# Side-chain replacements in a minibinder against an N-acetylmuramoyl-L-alanine amidase

The starting design is an 89-residue minibinder that rests its third and fourth helices against an N-acetylmuramoyl-L-alanine amidase from unclassified Candidatus Omnitrophota. All structures and outcomes described here come from computation, not from experiment.

Target sequence, possibly a single domain: MPLYGTRAWFYIVIHHTATEQGKALAIDRSHQRRGFVDGMGYHFLIDNGTLGKNMGQIEVGPRWIRQENGAHANAAGMNERGIGIALVGNFSANPLPEAQLESLVFLVNALRNHYGIPLSNVIGHRDVRGKNTECPGNYFPWEEFKRRLPRGV

Starting design: DEEEEEVDRALDAFIRAADRASRASRRDARRAVEAVVRHGRRLRAAGERRDGRELVDRILERADEENPAWNPSFVLLMIDIVDRVLRRR

Computed backbone of the complex, before any changes:
Amino acid sequence: MPLYGTRAWFYIVIHHTATEQGKALAIDRSHQRRGFVDGMGYHFLIDNGTLGKNMGQIEVGPRWIRQENGAHANAAGMNERGIGIALVGNFSANPLPEAQLESLVFLVNALRNHYGIPLSNVIGHRDVRGKNTECPGNYFPWEEFKRRLPRGV
Amino acid sequence: DEEEEEVDRALDAFIRAADRASRASRRDARRAVEAVVRHGRRLRAAGERRDGRELVDRILERADEENPAWNPSFVLLMIDIVDRVLRRR
């Protein structure tokens, strides 16, 4: 029973930036320079305390503000249907800090409640049909993350 | 020019309202959200002739410059407000 139903979202797709540093403005400009006309491909970014941001700070991206398709998973209609959330960091190499995990749990719950997204539709970039990637990294704590999420919305 | 000054004033008001809402108590939350919606609509109206991308870019840049203390209450607000503020209806 959504109150704001002019744009529907069906999935949440978890990413890492695969960098040691980042913030929304820097990624937005970097993506623009690489040909992403609409800037940062993710809808939300969760900071790791670098570049003047707080550890676990959630930044709201321009594509979220405009309710635009993402540019974070070009397969299975996921840019159109899935909210892209990226964590600043490389979790193929490092564990996810607790503060980022807490922020991710909070954000995912908020979005699931707002859009009625079932837990089964909260997936990693690596889980998108047609993608061949390790994103969000082998150290991403899927078991603990899912355990912290309510089953229903 | 006068249009640019109006956009700047509306942007400043929107950012200040958003920062205030991020710190609002549960008691004040409804009023704080309504203020953000009001200022966001004024910003959209003031920038009516501008590309919507430009307005969003300025919001992103101003938020980065101010580095406001974004907290969980503000994130919930931004999820909720997007439909109220940035839709053209």

Binder helix 3 places V56 against target P62, I65 and R66, while binder E61 forms a salt bridge with target R29, and D64 with target K23 and K53. Helix 4 presents P72, V75, L76, M78 and I79 to a largely nonpolar surface that includes target I58, V60, W64, F106 and A110.

Each candidate is built on and compared with the template, the best design up to that point. Residues belong to the binder unless marked as the target's.

## L76F

The predicted binding call for L76F is a gain. In helix 4, leucine touches target F106 and A110, whereas phenylalanine keeps only A110. An aromatic ring may suit this nonpolar surface, although the contacts do not explain the improvement. This candidate becomes the template.

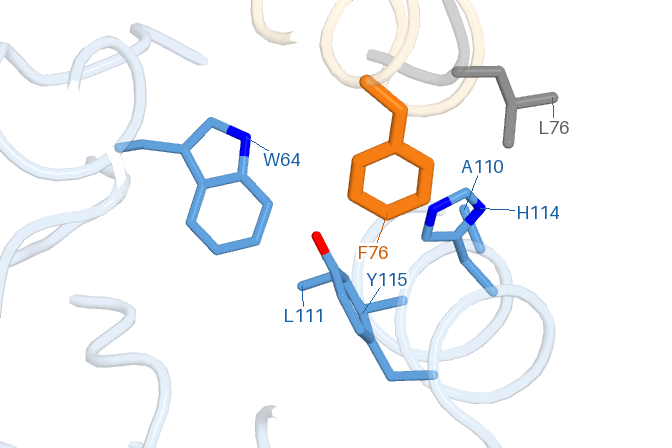
L76F near target W64, A110, L111, H114 and Y115, with the old side chain gray, the new one orange and target residues blue. These views use one predicted model apiece and draw its polar contacts as dashes; the description keeps to bonds found in a majority of the models.

## L60A/D64N

Think of L60A/D64N as a predicted upgrade to binding. Both sites lie in helix 3, and the pose shifts. A60 keeps target P62 but releases L25 and D28. N64 gives up the aspartate's salt bridges, sheds a like-charge approach to target E59, and hydrogen-bonds with target Q57 and the backbone of target V60.

D57 leaves the similarly charged target D28 and pairs with target R66, while E61 loses its salt bridge. Less bulk and less charge repulsion may together allow a better seating. Both replacements are carried forward.

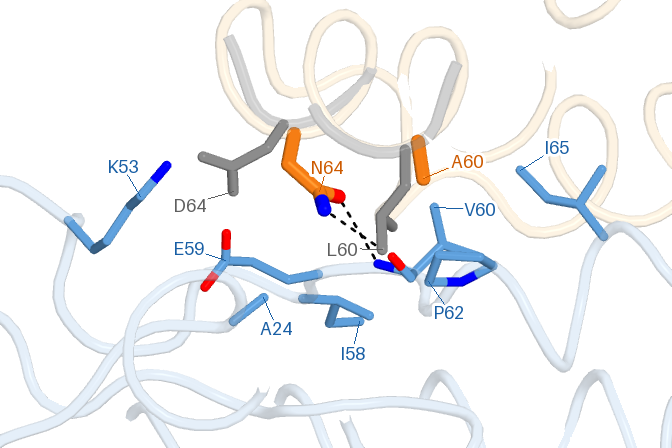
L60A/D64N near target K53, I58, E59, V60 and P62, with the old binder laid onto the new pose.

## R62K/I79P/D80R

R62K/I79P/D80R renders the binder more potent in prediction. Position 62 in helix 3 has no persistent target contact with either residue. In helix 4, P79 retains target W64 and Q67 and adds I65, while R80 keeps target Y4 but loses L3. V75 gains a backbone hydrogen bond to target W64.

Proline usually disturbs a helix, and here a local adjustment may improve the fit, though no replacement can be credited alone. All three enter the template.

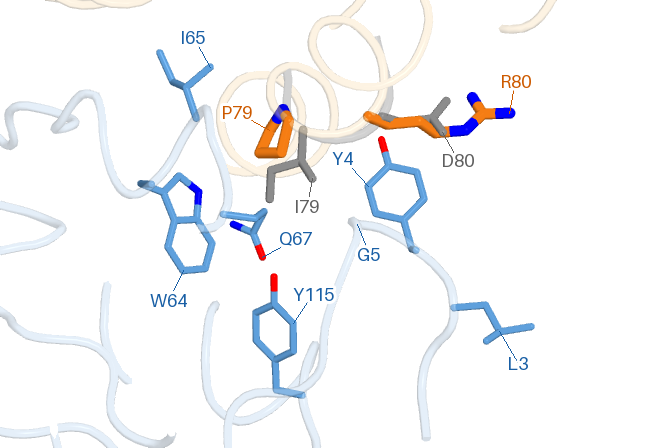
I79P/D80R near target L3, Y4, W64, I65 and Q67.

## M78L

Predicted affinity following M78L decreases sharply relative to the template. Both side chains touch target I65 from helix 4, but R53 and R87 lose their hydrogen bonds to target R66. Branched leucine may fit less readily than flexible methionine and so disturb contacts elsewhere. M78 is retained.

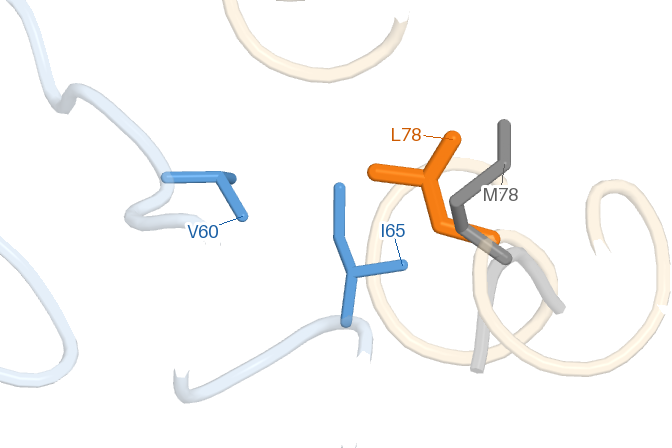
M78L near target V60 and I65.

## W70P

It seems from the model that the W70P variant binds about as strongly as the template. In the loop before helix 4, proline keeps target I58 but loses F44, and R87 loses its hydrogen bond to the backbone of target R66. The large indole ring appears dispensable. The template is unchanged.

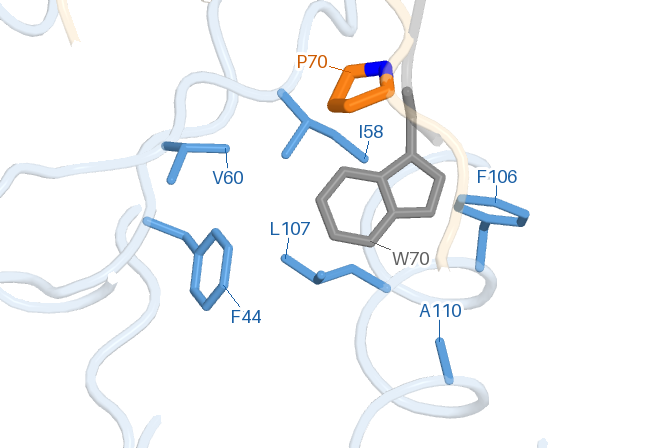
W70P near target F44, I58, V60 and F106.

## V56M/P72K/V82I

V56M/P72K/V82I is predicted to strongly disfavor binding. M56 in helix 3 exchanges target P62 for L3 and Y4. In helix 4, K72 trades target A110 for I58 and S103, and I82 only grazes target I65.

The pose shifts, separating F76 from target W64 and H114 and breaking the backbone hydrogen bond from R53 to target R66. The larger side chains may collectively unseat the binder, and none is kept.

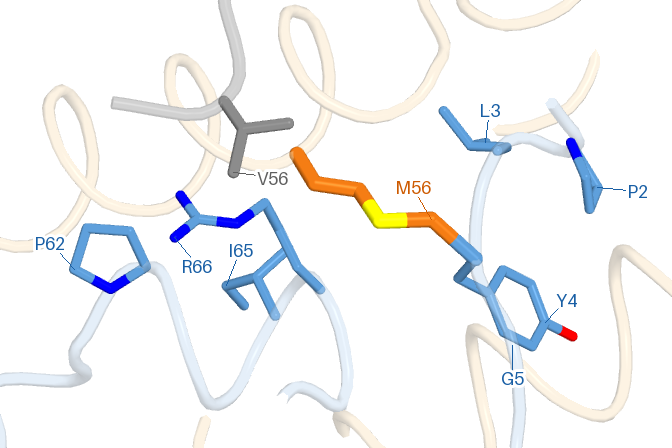
V56M near target L3, Y4, P62, I65 and R66.

## A60D/D83A

The computed binding call for A60D/D83A is a large loss. D60 extends from helix 3 to target G61 and I65 as well as P62, while V56 loses target P62. A83 in helix 4 gives up the aspartate's contact with target T6. A carboxylate pressed against nonpolar residues is a plausible cost, but its effect cannot be separated from that of D83A. The template stands.

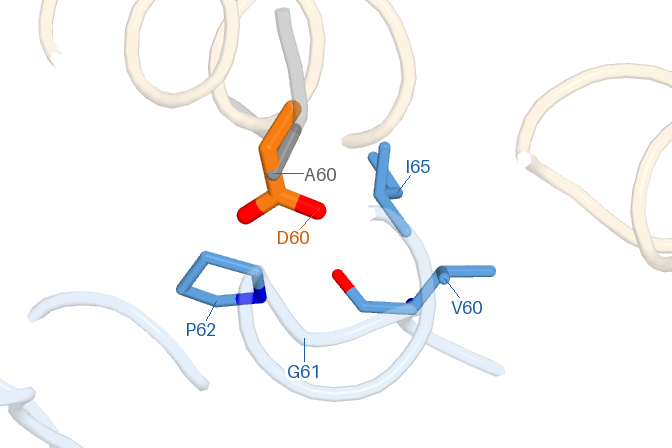
A60D near target V60, G61, P62 and I65.

## W70P/V75L/L77H

Think of W70P/V75L/L77H as an expected downgrade to binding. Loop residue P70 only brushes target I58 and F106. L75 keeps target F44 and the backbone hydrogen bond to target W64, but no longer nestles against that tryptophan. Position 77 makes no lasting target contact before or after.

Because W70P alone is neutral, the helix 4 replacements are the likelier cause, perhaps through the poorer fit of L75. The candidate is set aside.

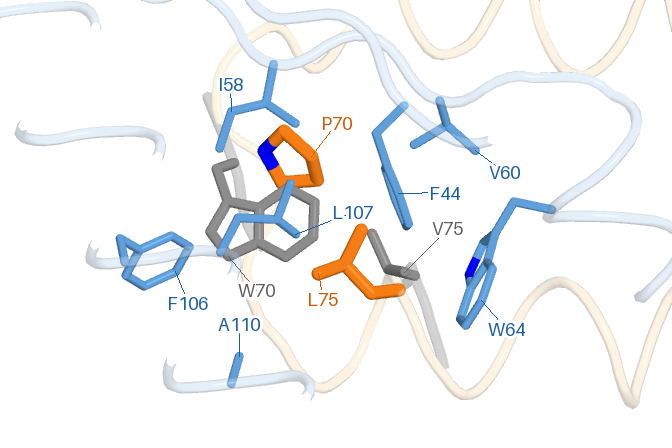
W70P/V75L near target F44, I58, W64 and F106.

## R53K/S73A/P79I

R53K/S73A/P79I is predicted to render the binder much less potent. From helix 3, R53 forms salt bridges with target D38 and E68 and a backbone hydrogen bond to target R66. Lysine keeps only the D38 bridge, possibly because it lacks arginine's broad guanidinium group.

In helix 4, restoring I79 loses target I65, and position 73 stays clear of the target. Either loss of contact could contribute, and the template is retained.

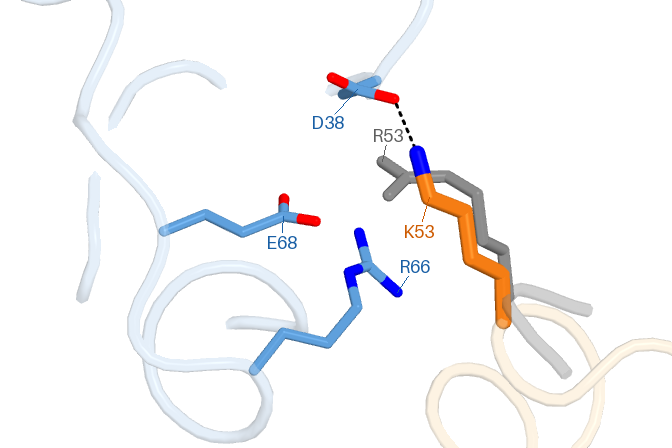
R53K near target D38, R66 and E68.

## G52D/W70P/P72A

Modelled affinity following G52D/W70P/P72A increases over that of the template. D52 in helix 3, like the glycine, has no persistent target contact. P70 again keeps target I58 and loses F44, and A72 in helix 4 touches target F106 and A110 more lightly than proline does.

The contacts do not explain the gain. With W70P neutral alone, G52D or P72A may help by favoring helical structure, or the replacements may cooperate. All three are carried forward.

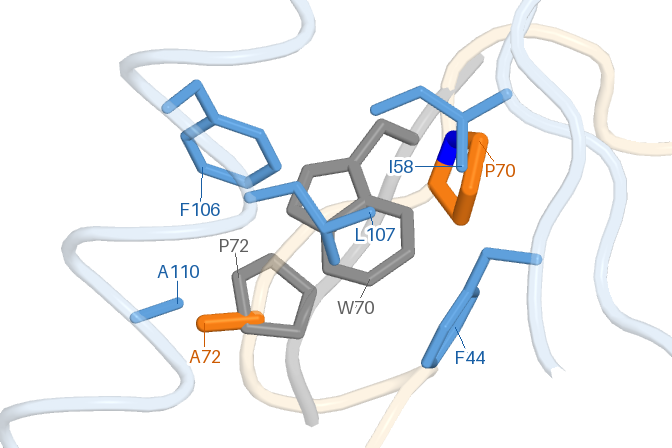
W70P/P72A near target F44, I58, F106 and A110.

## A60L/R84K

It seems from the prediction that the A60L/R84K variant binds far less strongly than the template. L60 spreads from helix 3 across target V60, G61, P62 and I65, and V56 loses target P62, as it does alongside D60. K84 in helix 4 loses target L3.

Since both a charged and a nonpolar residue at position 60 accompany this displacement, crowding is a reasonable inference, though neither is tested alone. A60 and R84 remain.

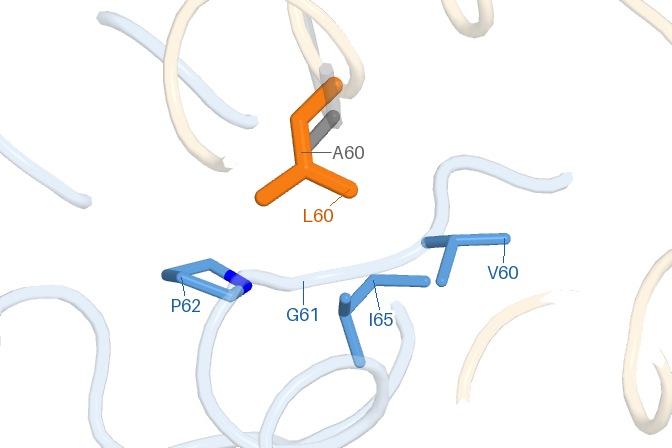
A60L near target V60, G61, P62 and I65.

## R53E/I59F/D83Y

R53E/I59F/D83Y strongly disfavors binding in the model. E53 forfeits the arginine's salt bridges and puts a negative charge near target D38. F59, also in helix 3, meets target I65 more fully than isoleucine does, and Y83 in helix 4 exchanges target Y4 for R66. Charge reversal beside an acidic patch is the most evident liability, although it is not isolated. Nothing is carried forward.

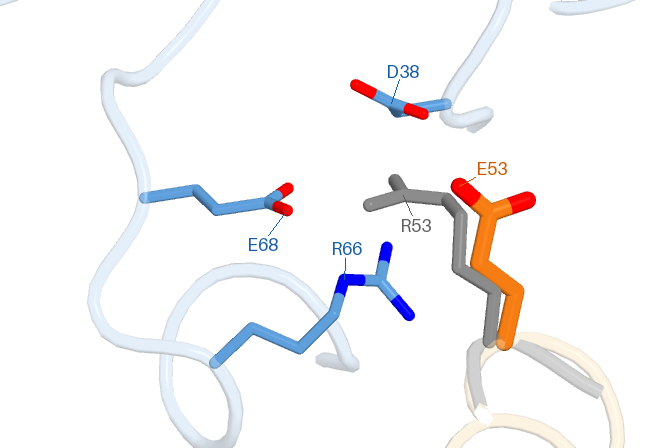
R53E near target D38, R66 and E68.

## F76Q/D83V

The predicted binding call for F76Q/D83V is a large loss. In the current template, F76 lies against target W64, A110, L111, H114 and Y115. Glutamine hydrogen-bonds to target H114 and Y115 but abandons the rest of this pocket. Further along helix 4, V83 loses target Y4. The new polar bonds apparently fail to compensate for the lost contacts, and the template stands.

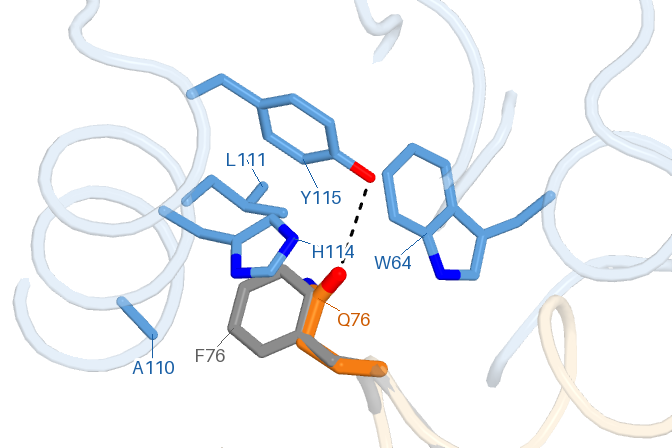
F76Q near target W64, A110, L111, H114 and Y115.

## P68Y/A72V/F76L

Think of P68Y/A72V/F76L as a computed downgrade to binding. Loop residue Y68 loses the proline's contact with target Q57, which N67 picks up. V72 sits more firmly against target F106 and A110, but L76 retains only target H114 from the pocket. Leucine probably fills this site less well, consistent with the isolated L76F result. The candidate is not adopted.

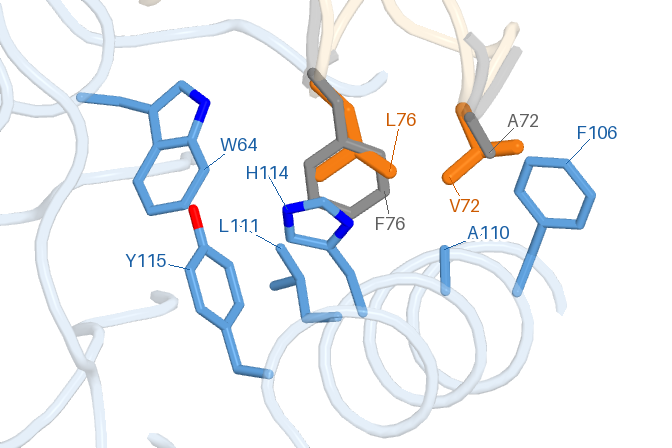
A72V/F76L near target W64, F106, A110, L111, H114 and Y115.

## N64R/V75F/R87F

N64R/V75F/R87F is expected to render the binder far less potent. The candidate cannot be placed reliably on the target, so its contacts are unknown. In the template, N64 hydrogen-bonds to target Q57 and V60, V75 fits against target F44 and W64, and R87 in the tail skims target L3, Y4 and G5. Added bulk at positions 64 and 75 may obstruct this seating. The template is kept.

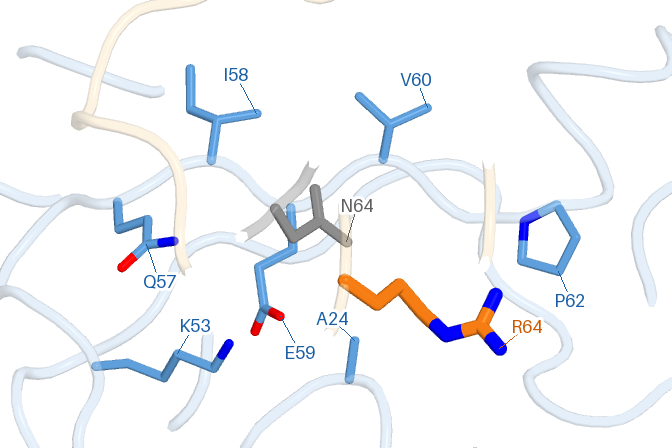
N64R near target Q57, I58, E59 and V60.

## P70R/P79R/R80K

Computed affinity following P70R/P79R/R80K decreases steeply from that of the template. Loop residue R70 trades target I58 for a hydrogen bond to target S103. In helix 4, R79 keeps target I65 and Q67 but loses W64, while K80 gains a contact with target P2. Long, charged side chains may be poor substitutes for compact rings at these nonpolar sites. None is retained.

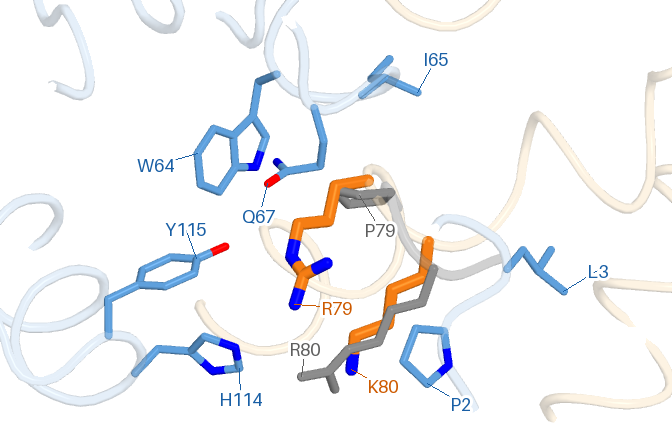
P79R/R80K near target P2, W64, I65 and Q67.

## V75G/F76M

It seems that the V75G/F76M variant, as modelled, binds much less strongly than the template. G75 preserves the backbone hydrogen bond to target W64 but has no side chain to set against target F44 and W64. M76 keeps target W64, L111 and H114 and loses A110 and Y115. Reduced nonpolar contact, and perhaps glycine's loosening of helix 4, could explain the decline. The template is unchanged.

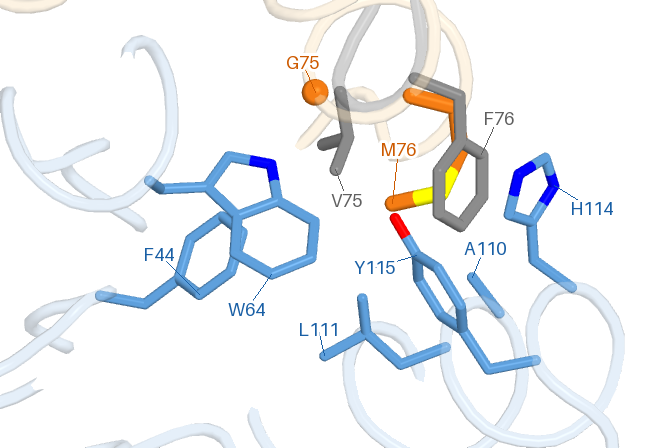
V75G/F76M near target F44, W64, A110, L111, H114 and Y115.

## The final design and the target's preferences

The best design overall carries G52D/L60A/R62K/D64N/W70P/P72A/L76F/I79P/D80R. It is predicted to bind far better than the starting design, and its interface is modelled with confidence.

Final design: DEEEEEVDRALDAFIRAADRASRASRRDARRAVEAVVRHGRRLRAAGERRDDRELVDRIAEKANEENPAPNASFVFLMPRIVDRVLRRR

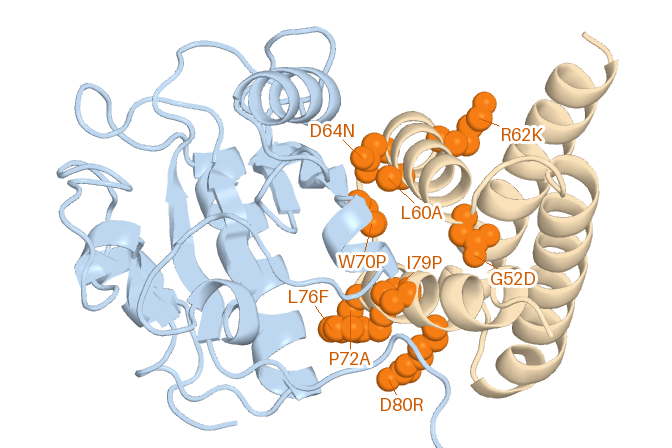
The whole final complex, with the target pale blue, the binder pale orange and side chains that differ from the start as orange spheres.

On helix 4, the predictions favor an aromatic F76 in the pocket formed by target W64, A110, L111, H114 and Y115. They favor compact V75 and P79 against target W64, with flexible M78 between them. Only the preferences at positions 76 and 78 are supported by single replacements, and the others are inferred from combinations.

On helix 3, they favor R53 beside target D38 and E68, an acidic D57 opposite target R66, and a neutral, hydrogen-bonding N64 near target Q57, E59 and V60. Small residues, V56 and A60, suit the surface around target P62. In the loop, proline suffices at position 70 against target I58.

The predictions argue against leucine at position 78, lysine or glutamate at 53, larger residues at 56 and 60, and either added bulk or glycine at 75. They also discourage smaller or polar residues at 76 and long, charged side chains at 64, 70, 72 and 79.